The binder covers a patch of short strands and connecting loops near the C-terminal end of the target sequence, which comes from an AIDA repeat-containing protein of Enterobacteriaceae. Every structure and binding effect described here is computed, not measured.

Target: MNSSGTQNIYSAGNAISATINSSGTQNILSGGSASATVVNTGGFQHVSSGGTATGTKLSGGNQNVSSGGSAIAAEVYSGGKQTVYAGGTATETKLSGGTQNVSSGGVPLVLL

Starting minibinder, 77 residues: SSSLRERQLSFTIPAGASREEIRERIRRLEEEFEAAAEEFRIPGEEVAAILRELSALASSMPTDGGPSRINVHLREQ

Folding the sequences together gives this model.
Amino acid sequence: MNSSGTQNIYSAGNAISATINSSGTQNILSGGSASATVVNTGGFQHVSSGGTATGTKLSGGNQNVSSGGSAIAAEVYSGGKQTVYAGGTATETKLSGGTQNVSSGGVPLVLL
Amino acid sequence: SSSLRERQLSFTIPAGASREEIRERIRRLEEEFEAAAEEFRIPGEEVAAILRELSALASSMPTDGGPSRINVHLREQ
Repeated sequence: MNSSGTQNIYSAGNAISATINSSGTQNILSGGSASATVVNTGGFQHVSSGGTATGTKLSGGNQNVSSGGSAIAAEVYSGGKQTVYAGGTATETKLSGGTQNVSSGGVPLVLL
Repeated sequence: SSSLRERQLSFTIPAGASREEIRERIRRLEEEFEAAAEEFRIPGEEVAAILRELSALASSMPTDGGPSRINVHLREQ
């Protein structure tokens, strides 16, 4: 499944097995969850306060975990990037050829 | 004194690093982070959270992956 648009998940919303491609964005907001999302090069998953992402595979794509967001068991492959901002939580991350960024005091750009 | 200071600590884990090599490199990153965090007066709760992230990564990171990078970005509050 290809996605180049924006998917917003909030208030008991749940996405399973989404694929996020170039120019695609998945926003997981308060009360939202996503499991088994695959994020390819050029794609973004944003996990905001109250949102939860489980088992995200970053195959060249990007995951941003802002304050109050939670990412569990992300797998970060070559070209993939996980960025955890202050107040965000990442647990059981498997960094397998990719990059993890951990930031203090930062504010995610997604809050325009 | 309106300037904001930033620093990025960047560590590379080579492809094929053993568990011991991964832990040693992350331990060095943790030491550099602690020193920089003191200089930047990063709140203690935040320091503890970042150290927990790095320690967890040392255990969960596979030993058969390609080269990986860990960046810790410090920003004065």

The binder's second strand pairs, backbone to backbone, with target Gly98, Gln100, Val102 and Ser104. Its second helix and the following loop lie over target Leu95 and Val102. Each trial edits the binder and is compared with the baseline, the best design so far.

## Trial 1: Arg69Leu and Asn71Gln

Both residues take part in the strand pairing. Arg69 also rests against target Thr99, and Asn71 hydrogen-bonds to target Asn101. Carrying Arg69Leu and Asn71Gln, the binder is predicted to bind less well than the baseline. No reliable complex emerges, and neither edit can be blamed individually.

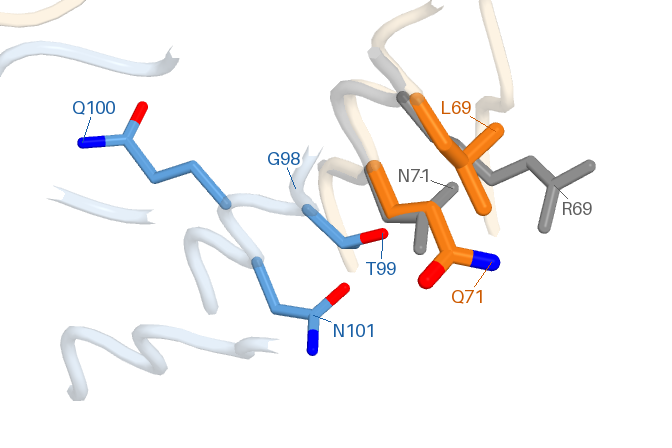
Arg69Leu and Asn71Gln laid onto the earlier design's pose, with old side chains gray, new ones orange, and target Gly98, Thr99, Gln100 and Asn101 blue. Only one of the repeated predictions is pictured each time, with dashes for its possible hydrogen bonds; the discussion ignores those that don't recur across predictions.

## Trial 2: Pro62Ala and Ser68Ala

Loop residue Pro62 lies against target Lys94, Leu95 and Ser96. Strand residue Ser68 touches target Leu95 and hydrogen-bonds to the Gly97 backbone. Incorporating both alanines is expected to reduce affinity. The new contacts are uncertain, but losing proline's rigidity or serine's hydroxyl could loosen the hold on this target loop.

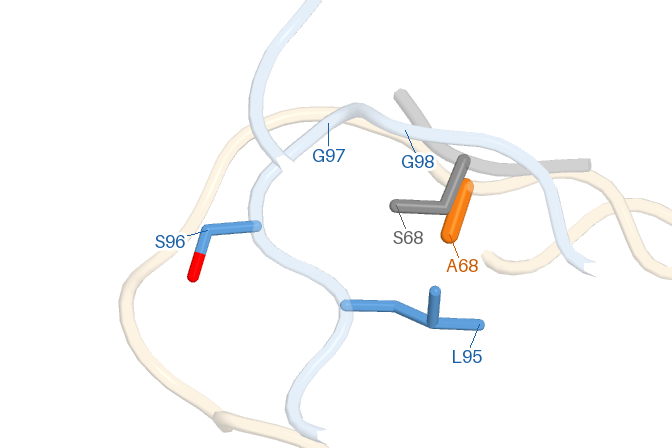
Ser68Ala beside target Leu95, Ser96, Gly97 and Gly98.

## Trial 3: Ile50Trp

Ile50, on the second helix, makes a hydrophobic contact with target Val102. Relative to the baseline, Ile50Trp makes the design a poorer predicted binder. It cannot be placed with confidence, perhaps because the indole ring is too large for this space.

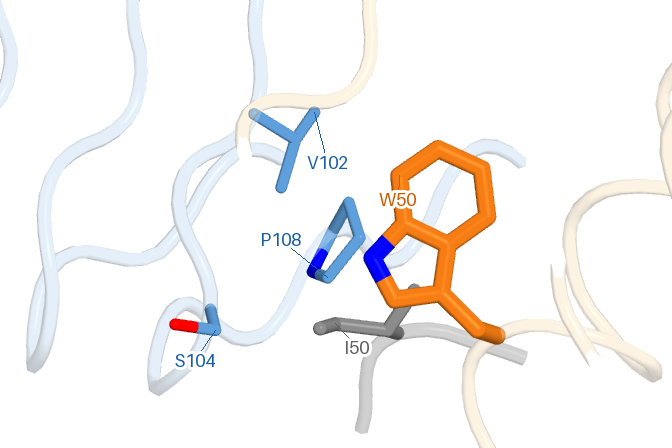
Ile50Trp with target Val102, Ser104 and Pro108.

## Trial 4: Pro67Gln

Pro67, in the loop before the pairing strand, only grazes target Gly97 and Gly98. Carrying Pro67Gln, the binder is essentially unchanged in predicted binding, and the edit is not kept. Glutamine makes the same faint contacts, suggesting that this side chain contributes little.

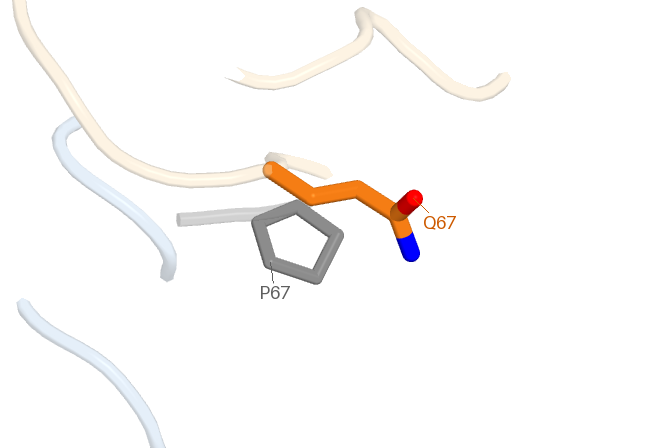
Pro67Gln, with no target residue close enough to be drawn.

## Trial 5: Gly66Tyr

Neighboring Gly66 brushes target Ser96 and Gly97. Incorporating Gly66Tyr is not expected to alter affinity appreciably, so glycine stays. Tyrosine touches those residues just as lightly, and its ring apparently finds no surface to bury.

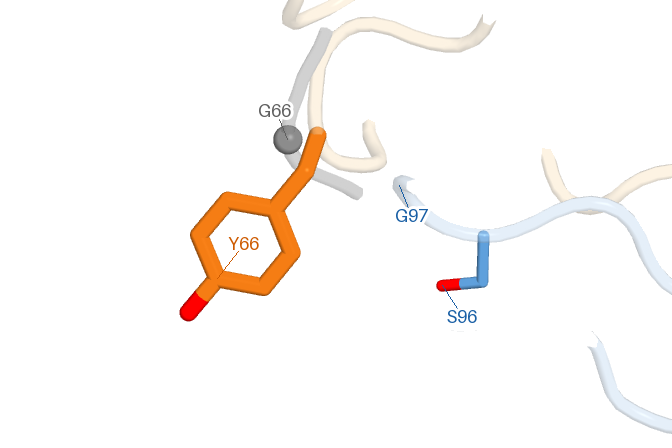
Gly66Tyr near target Ser96 and Gly97.

## Trial 6: Asn71Ile

Asn71 pairs through its backbone with target Gln100 and Val102, and hydrogen-bonds to target Asn101. Against the baseline, Asn71Ile yields a poorer binder in the prediction, with no dependable placement. Isoleucine has no amide to offer Asn101. Since the longer glutamine also featured in a loss, both polarity and reach may matter.

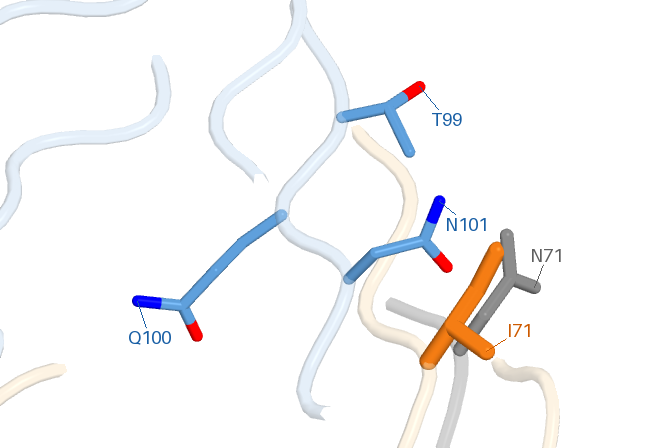
Asn71Ile opposite target Thr99, Gln100 and Asn101.

## Trial 7: Ala36Val and Val72Ile

Ala36, on the first helix, has no lasting target contact, while strand residue Val72 skims target Val102. With Ala36Val and Val72Ile, the binder is impaired in modelled binding. Its position is unresolved, and the original contacts do not explain the loss. Either larger side chain might crowd the binder's own fold.

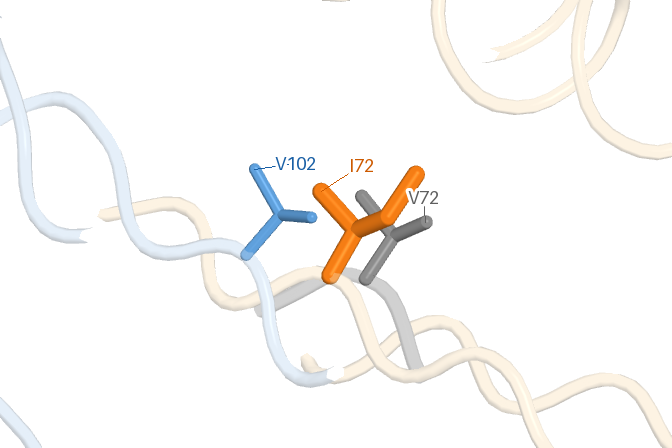
Val72Ile near target Val102.

## Trial 8: Ile50Ala and Met61Trp

Ile50 meets target Val102, and loop residue Met61 covers target Leu95. Introducing Ile50Ala and Met61Trp is predicted to lower affinity, so the starting design remains the baseline. No trustworthy structure results. Alanine may leave a gap, tryptophan may crowd target Leu95, or both.

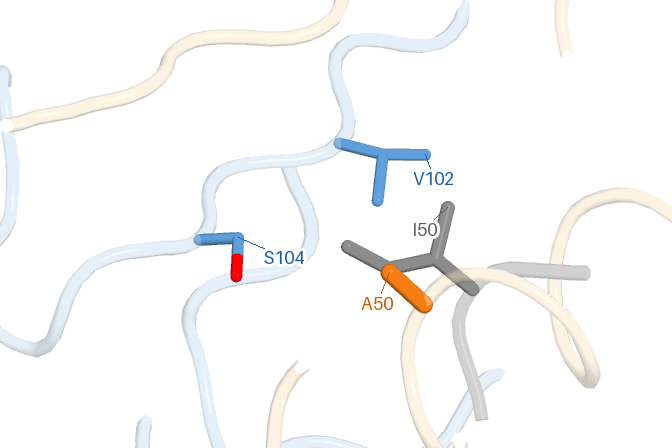
Ile50Ala with target Val102 and Ser104.

## Trial 9: Arg69Ala and His73Asn

Along the pairing strand, Arg69 rests against target Thr99 and His73 against target Ser103. Relative to the baseline, Arg69Ala and His73Asn make the design a far better predicted binder, and both are carried forward.

The strand pairing persists, and Ala69 still touches Thr99. Asn73 adds a hydrogen bond to Ser103, while binder Glu53 gains contact with target Val102. A compact amide plausibly suits the small serine hydroxyl, although this trial alone cannot separate the edits.

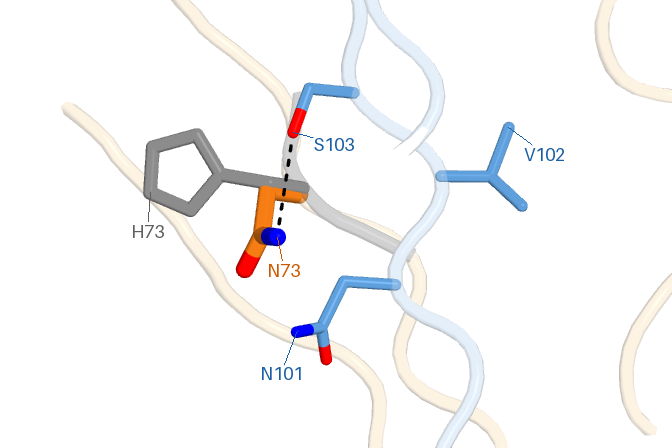
His73Asn opposite target Asn101, Val102 and Ser103.

## Trial 10: Glu53Asn

Glu53, on the second helix, now touches target Val84, Thr89, Ala90 and Val102, and hydrogen-bonds to the Ala90 backbone. Carrying Glu53Asn, the binder is improved in predicted binding and becomes the baseline. Asn53 trades those contacts for a hydrogen bond to target Gln100. A short, neutral amide may be easier to accommodate than a carboxylate on this uncharged patch.

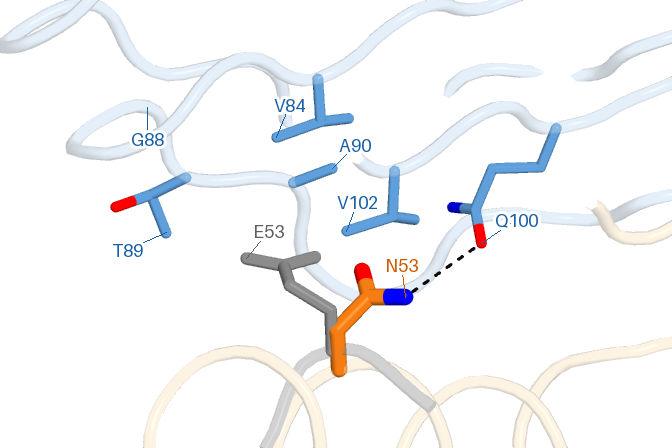
Glu53Asn among target Val84, Gly88, Thr89, Ala90, Gln100 and Val102.

## Trial 11: Leu57Phe

One helical turn along, Leu57 nestles against target Thr93 and Leu95. Incorporating Leu57Phe is expected to reduce affinity sharply. The variant has no credible docked position. Both side chains are hydrophobic, so the likely problem is the size and flat shape of the ring.

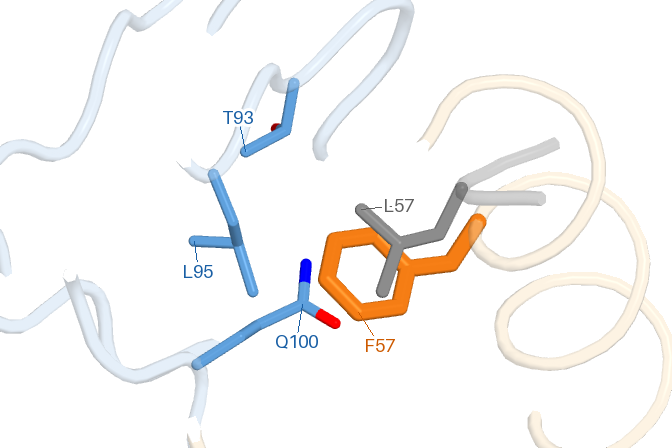
Leu57Phe with target Thr93, Leu95 and Gln100.

## Trial 12: Ala69Arg

Ala69 pairs with target Gly98 and Gln100 and touches Thr99. Compared with the baseline, restoring arginine through Ala69Arg gives a better predicted binder, and the edit is kept.

Arg69 makes the same contacts, and binder Gly66 loses a backbone hydrogen bond to target Gly97, so the contacts do not explain the gain. The reversal does suggest that His73Asn drove the improvement in trial 9.

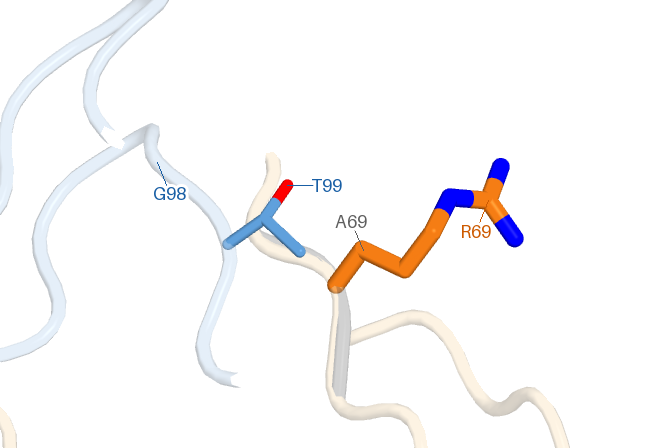
Ala69Arg beside target Gly98 and Thr99.

## Trial 13: Ile42Ala

Ile42, in the loop before the second helix, leans on target Ser104. Carrying Ile42Ala, the binder is greatly impaired in computed binding. Ala42 has no stable contact with the target, probably because a methyl group cannot span the distance that isoleucine does.

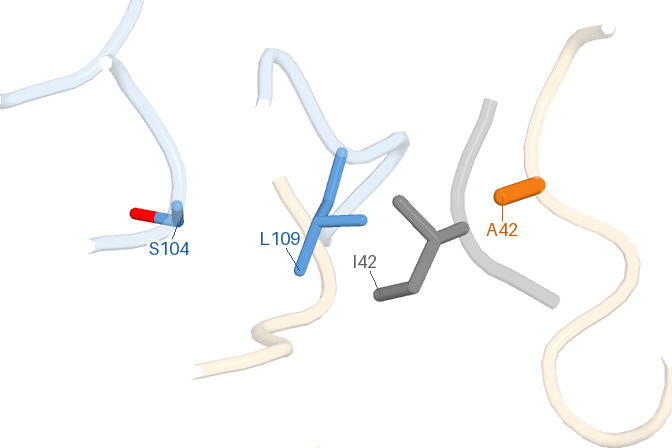
Ile42Ala with target Ser104 and Leu109.

## Trial 14: Leu74Gly and Arg75Ser

At the strand's end, Leu74 only brushes target Ser104. Arg75 hydrogen-bonds to that serine through its backbone and lies against target Pro108. Incorporating Leu74Gly and Arg75Ser is predicted to cut affinity severely. The complex is too uncertain to read. Glycine could destabilize the strand, while serine could forfeit the Pro108 contact.

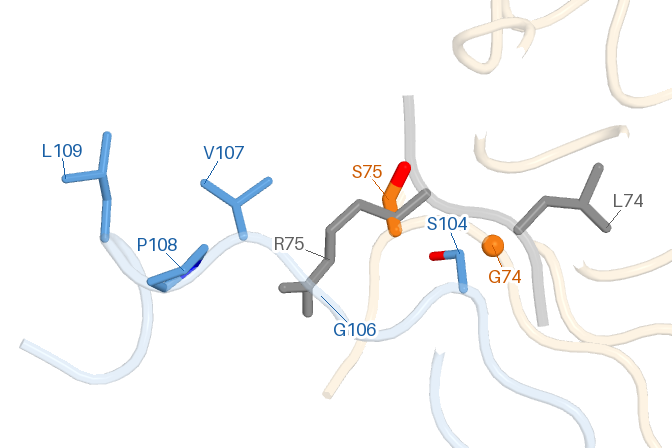
Leu74Gly and Arg75Ser with target Ser104, Gly106, Val107, Pro108 and Leu109.

## Trial 15: Leu74Asp

Here Leu74, with its marginal contact to target Ser104, changes alone. Relative to the baseline, Leu74Asp makes the design a much poorer predicted binder. No convincing arrangement emerges, and so faint a contact hardly explains the loss. Leucine may instead support the binder's own hydrophobic packing, which a charge would disrupt.

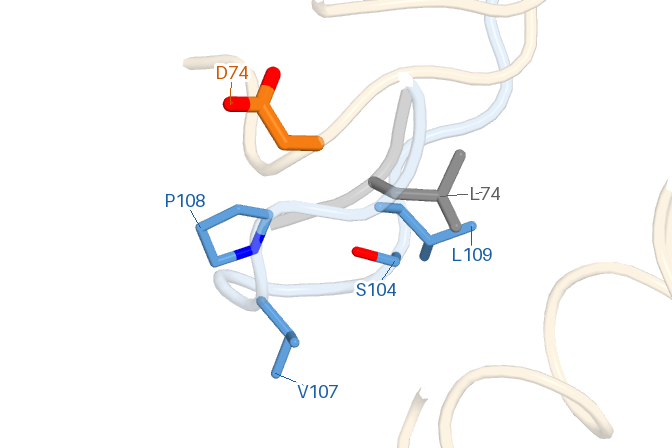
Leu74Asp near target Ser104, Val107, Pro108 and Leu109.

## Trial 16: Ile50Val and Leu74Phe

In the baseline, Ile50 contacts target Val102 and Ser104, and Leu74 grazes the latter. Carrying Ile50Val and Leu74Phe, the binder is about unchanged in predicted binding, and neither edit is kept.

Val50 retains only Val102, while Phe74 settles against Ser104 and binder Gln77 hydrogen-bonds to the target Gly105 backbone. Binder Ile42 loses its contact with Ser104, and binder Asn73 its contact and hydrogen bond with target Ser103. These gains and losses may cancel.

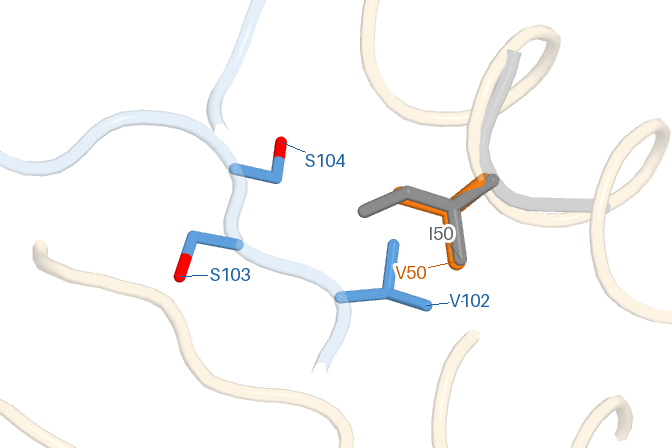
Ile50Val with target Val102, Ser103 and Ser104.

## The resulting design

The best design is the baseline set in trial 12. It differs from the start by Glu53Asn and His73Asn, is predicted to bind far better, and has a confidently modelled interface.

Final sequence: SSSLRERQLSFTIPAGASREEIRERIRRLEEEFEAAAEEFRIPGEEVAAILRNLSALASSMPTDGGPSRINVNLREQ

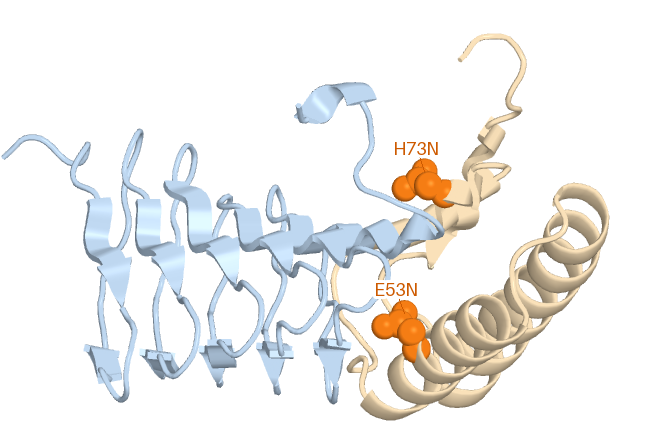
The whole final complex, with the target pale blue, the binder pale orange, and the side chains changed by Glu53Asn and His73Asn as orange spheres.

The predictions favor a binder strand paired along target Gly98 to Ser104, with short amides facing polar partners: Asn71 opposite target Asn101, and Asn73 opposite target Ser103. Arginine is preferred to alanine at binder position 69. On the helix, neutral Asn53, reaching target Gln100, is preferred to glutamate.

Beside the strand, they favor medium-sized hydrophobic side chains. Binder Leu57, Met61 and Ile70 surround target Leu95, binder Ile50 covers target Val102, and binder Ile42 reaches target Ser104. Binder position 74 also appears to need a hydrophobic residue despite little target contact, whereas loop positions 66 and 67 tolerate the substitutions tried without benefit.

The changes to avoid are large aromatic rings at binder positions 50 and 57, truncation at 42, loss of the amide at 71, and a negative charge at 74.